Biochemist: An arginine stands out in this site, a positive charge beside a run of hydrophobic residues. The target is the flavin prenyltransferase UbiX from bacteria, and the design is a 63-residue minibinder.

Target sequence: MNDNRHVRLLIGITGASGSIYAKKLLERIANMPDKPEQTAVIFSEAGEKVWQYELGDTSFGTLPFTVYRNDDLFAPPASGSAGFTAMVICPCSVGTLGRIAAGTAESLITRAADVMLKERRKLILVIREAPLNVIHIRNMETVTLAGGIIFPASPGFYYPEKDLDSIINHFVERVLETAGIKIHGRYSWGSSR

Starting binder: SREEAIKRYEKIVEQYPEEENAEDFLQFLIDNSTSEEEEEYVKELYKVFKKKFPDIKEPKKSN

How do they meet?

Structural biologist: Every structure and binding outcome here comes from a computational prediction, not a measurement. That arginine is the target's Arg174, which forms salt bridges with Glu20 and Asp24 on binder helix 2. Further along that helix, Phe25 and Phe28 cover hydrophobic surface. Arg8 in helix 1 and Tyr41 in helix 3 both reach the target's Glu141.

Biochemist: What does Q15K/S33G do?

Structural biologist: This variant is predicted to bind more tightly and becomes the baseline. In helix 1, Lys15 lies against the target's Thr144 and Gly147, as glutamine does. Loop residue 33 shifts its faint contact from target Ile137 to Leu132. Elsewhere, binder Arg8 adds packing against Glu141 while some other contacts disappear. Nothing here clearly explains the gain or singles out either mutation.

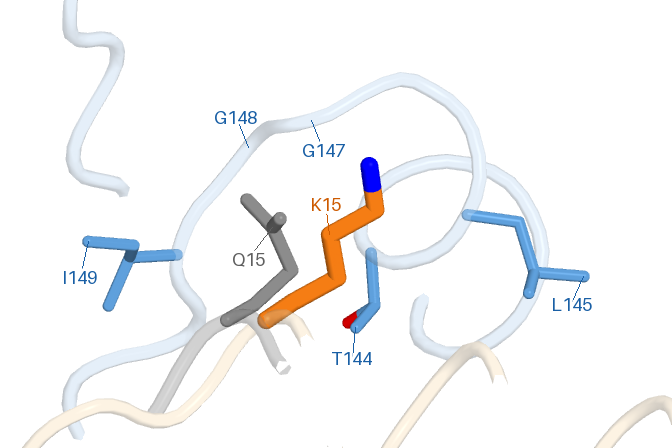
Q15K near target Thr144 and Gly147, with the old side chain gray, the new one orange and target residues blue. Here and below, any dashes link polar atoms that lie close in one sampled model; only those that persist from model to model count as bonds in the text.

Biochemist: How about I12R/F28W?

Structural biologist: Predicted binding is much weaker, with no reliable placement of the binder. In the baseline, Ile12 of helix 1 rests on target Glu141, Thr144 and Leu145, while Phe28 fits against Leu132, Met140 and Pro152. Arginine may bury a charge, or tryptophan may be too bulky.

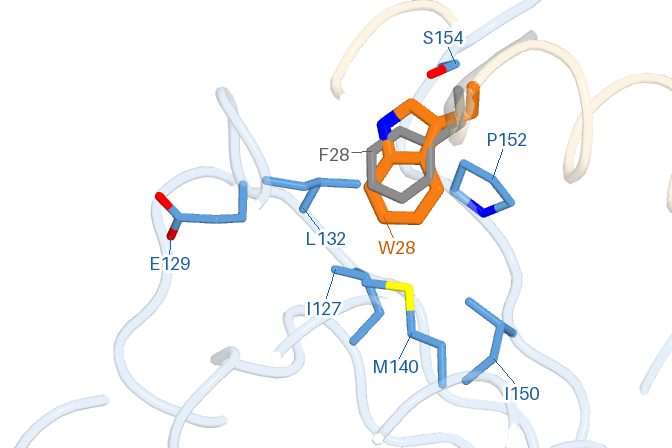
F28W among target Leu132, Met140 and Pro152.

Biochemist: And E20I/N21S, in helix 2?

Structural biologist: It is expected to bind far more weakly, and its position on the target is uncertain. Baseline Glu20 contacts the target's Tyr158 and pairs with Arg174, a salt bridge isoleucine cannot make. Asn21 only grazes Phe151, Arg174 and Thr178, so the lost charge is a plausible cause, though serine may contribute.

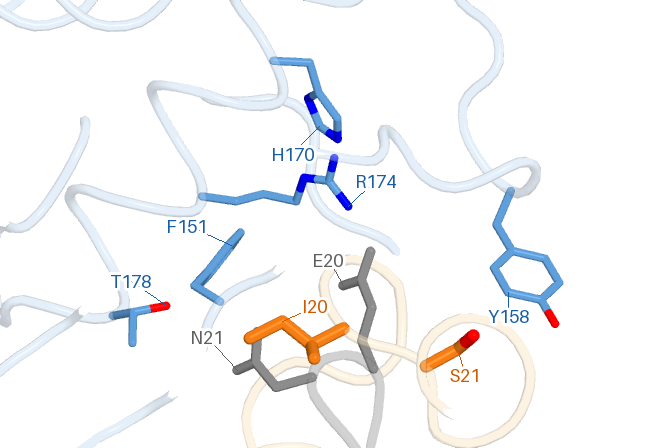
E20I/N21S beside target Phe151, Tyr158 and Arg174.

Biochemist: What happens with N21L?

Structural biologist: The variant is predicted to bind much more tightly, so Leu21 joins the baseline. Where asparagine makes glancing contacts, leucine settles against the target's Phe151. This single mutation earns the credit, probably because a nonpolar side chain suits the aromatic ring better than an amide does.

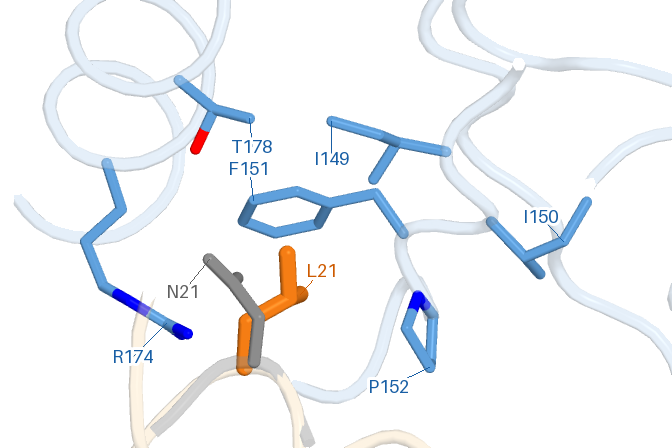
N21L with target Phe151, Arg174 and Thr178.

Biochemist: What about Y41M, in helix 3?

Structural biologist: Modelled binding becomes far weaker. Methionine keeps tyrosine's contact with target Ile137 but loses the hydrogen bond to Glu141. Binder Ile12 also leaves Glu141, although Tyr16 gains contact with target Ile149. The tyrosine hydroxyl seems to supply something hydrophobic packing cannot replace.

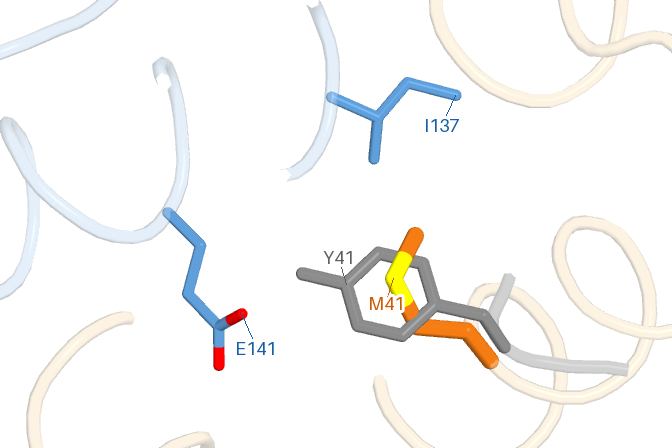
Y41M facing target Ile137 and Glu141.

Biochemist: How does K11Q/L29A fare?

Structural biologist: It is predicted to bind much more weakly, and no convincing complex emerges. Baseline Lys11, in helix 1, just brushes target Leu145, while Leu29, in helix 2, skims Leu132, Ile137 and Met140. Such light contacts hardly explain the loss, though alanine might leave a cavity that unsettles the binder.

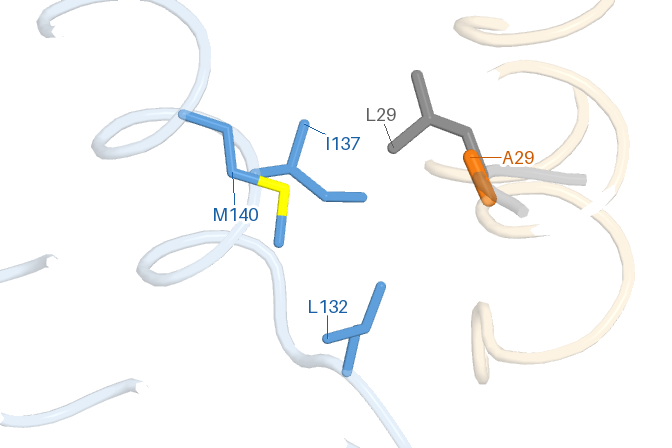
L29A near target Leu132, Ile137 and Met140.

Biochemist: And P17K/E38D?

Structural biologist: Predicted binding is essentially unchanged, and the baseline stays. Replacing loop residue Pro17 gives up its contact with target Ile149. In helix 3, the shorter Asp38 still meets Ile137 but lacks glutamate's hydrogen bond to the target's Val134 backbone. Both lost interactions appear dispensable in this combination.

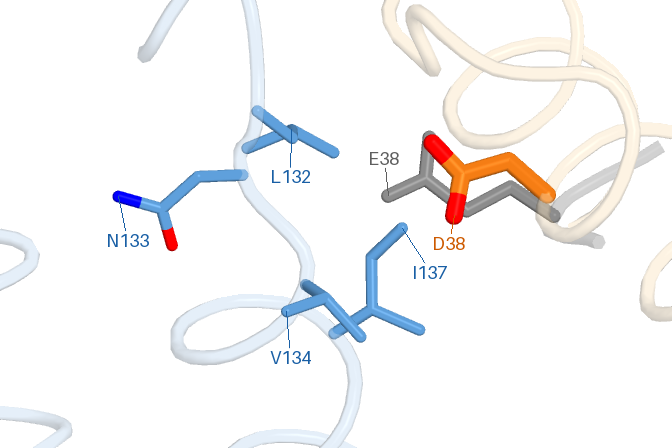
E38D beside target Val134 and Ile137.

Biochemist: What comes of E20D/F25H?

Structural biologist: Much weaker binding is predicted, without a dependable bound arrangement. On baseline helix 2, Glu20 pairs with target Arg174 and Phe25 rests on Ile150. Aspartate keeps the charge but shortens the reach, while histidine brings polarity to a hydrophobic surface. Either could be responsible.

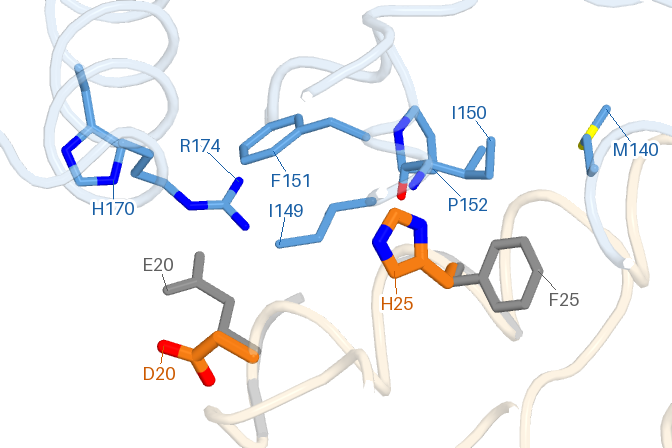
E20D/F25H laid onto the earlier design's pose, near target Ile150 and Arg174.

Biochemist: What does D24W do in that helix?

Structural biologist: It is expected to bind more weakly. Tryptophan spreads across the target's Phe151, Tyr159 and Arg174 but sacrifices aspartate's salt bridge to that arginine. Binder Glu18 picks up a bridge to Arg174, yet this and the added packing apparently fail to compensate.

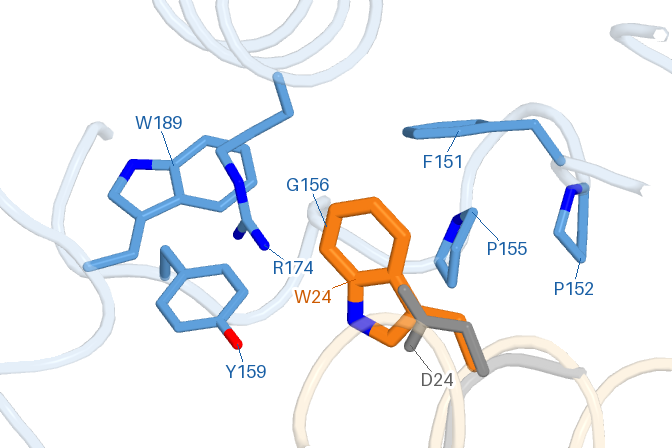
D24W with target Phe151, Tyr159 and Arg174.

Biochemist: How about F28D/N32R?

Structural biologist: Computed binding is far weaker, and the binder finds no clear seat. Aspartate would put a charge where Phe28 meets the target's hydrophobic Leu132, Met140 and Pro152, which is probably costly. Baseline Asn32, at the end of helix 2, contacts Ala130 and Leu132 and shares a backbone-to-backbone hydrogen bond with the latter. Arginine could disturb that fit too.

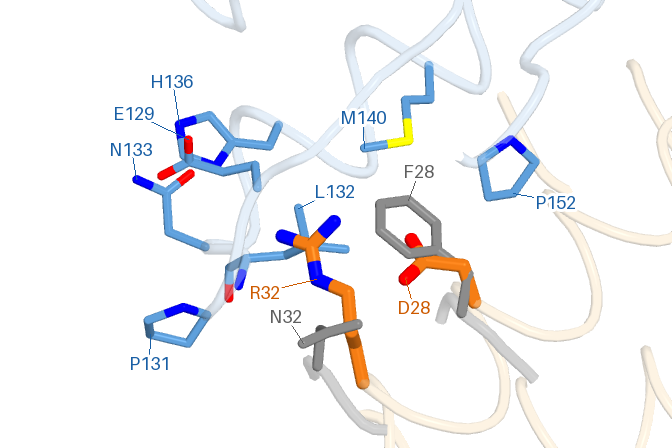
F28D/N32R superimposed on the earlier design's pose, near target Leu132, Met140 and Pro152.

Biochemist: And R8H/L21Y?

Structural biologist: This pair is predicted to bind much more weakly, leaving no trustworthy contacts to inspect. Baseline Arg8 lies along target Glu141 and Leu145 and forms a salt bridge with the glutamate, which a shorter, mostly neutral histidine is unlikely to keep. Tyrosine may also be too large for Leu21's place against Phe151.

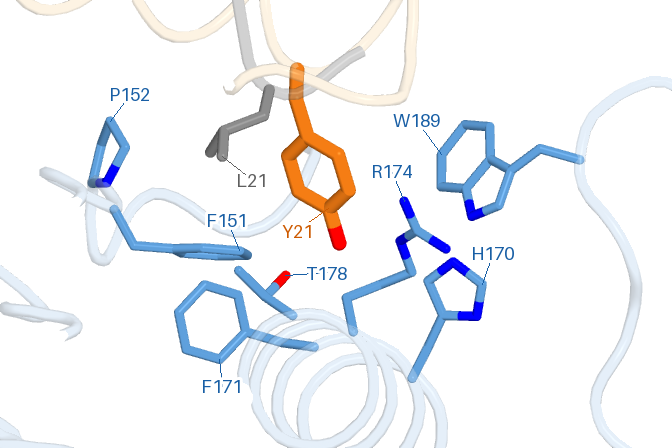
L21Y near target Phe151, Arg174 and Thr178.

Biochemist: What happens with E18T/L29I?

Structural biologist: Tighter binding is predicted, and both mutations enter the baseline. Loop residue 18 loses a marginal contact with target Thr178. Ile29 sits against Ile137, which leucine only brushes. Binder Phe25 and Tyr41 gain packing with Met140 and Glu141 respectively, while Ile12 loses target Thr144. Isoleucine's branching may seat helix 2 better, but its effect cannot be separated from Thr18's.

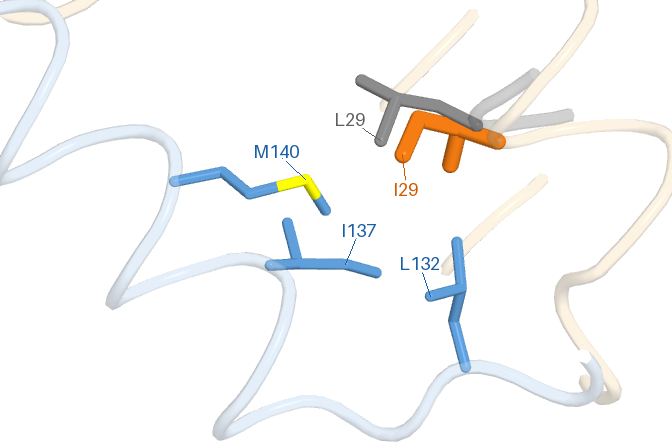
L29I among target Leu132, Ile137 and Met140.

Biochemist: What about D24N/I29L?

Structural biologist: That variant is expected to bind more weakly. Neutral Asn24 meets target Phe157, replacing aspartate's contact with Pro152 and salt bridge to Arg174. Leu29 again only skims Ile137. Other contacts shift both ways, with binder Phe25 trading Met140 for Pro152. Lost charge pairing and looser packing at position 29 could both contribute.

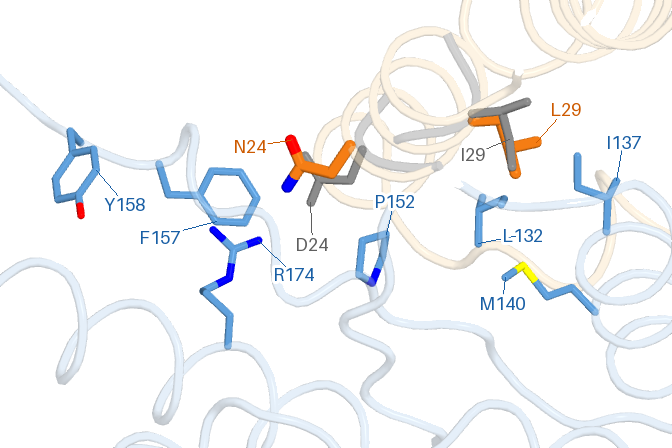
D24N/I29L with target Ile137, Pro152, Phe157 and Arg174.

Biochemist: How does R8F fare?

Structural biologist: Modelled binding stays about level, so the baseline keeps Arg8. Phenylalanine gives up the salt bridge and instead lies against the target's Glu141 and Leu145. Packing can apparently stand in for charge pairing here.

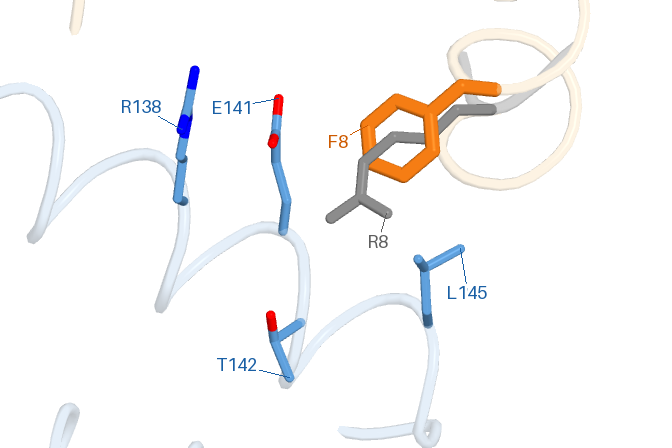
R8F beside target Glu141 and Leu145.

Biochemist: And R8H/T34V?

Structural biologist: It is predicted to bind far more weakly. His8 contacts target Glu141, with a hydrogen bond replacing the salt bridge. In the loop, Val34 keeps threonine's contact with Pro131, while elsewhere binder Asp24 loses its packing against Pro152. Since phenylalanine is tolerated at position 8, the missing bridge alone is a poor explanation, and the cause remains unclear.

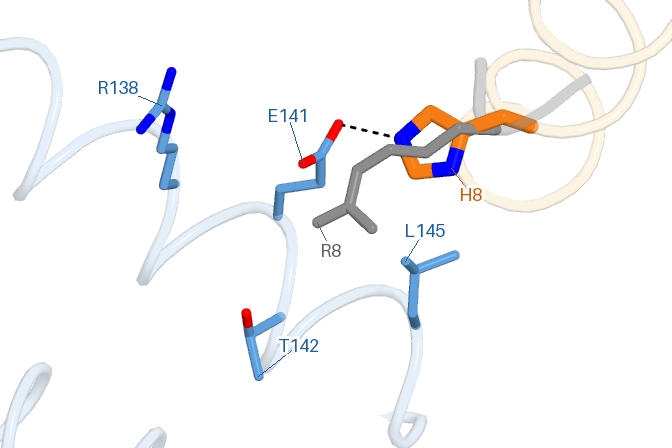
R8H near target Glu141 and Leu145.

Biochemist: Which design comes out best overall?

Structural biologist: The one carrying Q15K/E18T/N21L/L29I/S33G. It has a confidently modelled interface and is predicted to bind much more tightly than the starting binder.

Final sequence: SREEAIKRYEKIVEKYPTEELAEDFLQFIIDNGTSEEEEEYVKELYKVFKKKFPDIKEPKKSN

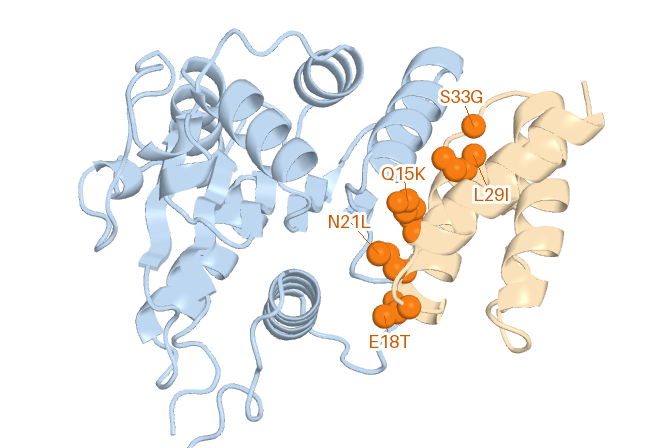
The whole final complex, with the target pale blue, the binder pale orange and side chains that differ from the start as orange spheres.

Biochemist: So what does this target want from a binder?

Structural biologist: The predictions favor a hydrophobic face on helix 2, flanked by polar anchors. The clearest gain comes from leucine at binder position 21, against target Phe151. That face continues with Phe25 on Met140 and Ile150, Phe28 among Ile127, Leu132, Met140 and Pro152, and Ile29 on Ile137, although the evidence for these three comes from paired mutations.

For anchors, they favor binder Glu20 and Asp24 around target Arg174, and Tyr41 donating a hydrogen bond to Glu141. Binder Asn32 retains its backbone link to Leu132, and position 8 accepts either arginine or phenylalanine.

They argue against trading the polar interactions of Asp24 or Tyr41 for packing alone. More tentatively, because these changes come in pairs, they disfavor polar or charged replacements at binder positions 12, 25 and 28, bulkier aromatics at 21 and 28, alanine at 29 and histidine at 8.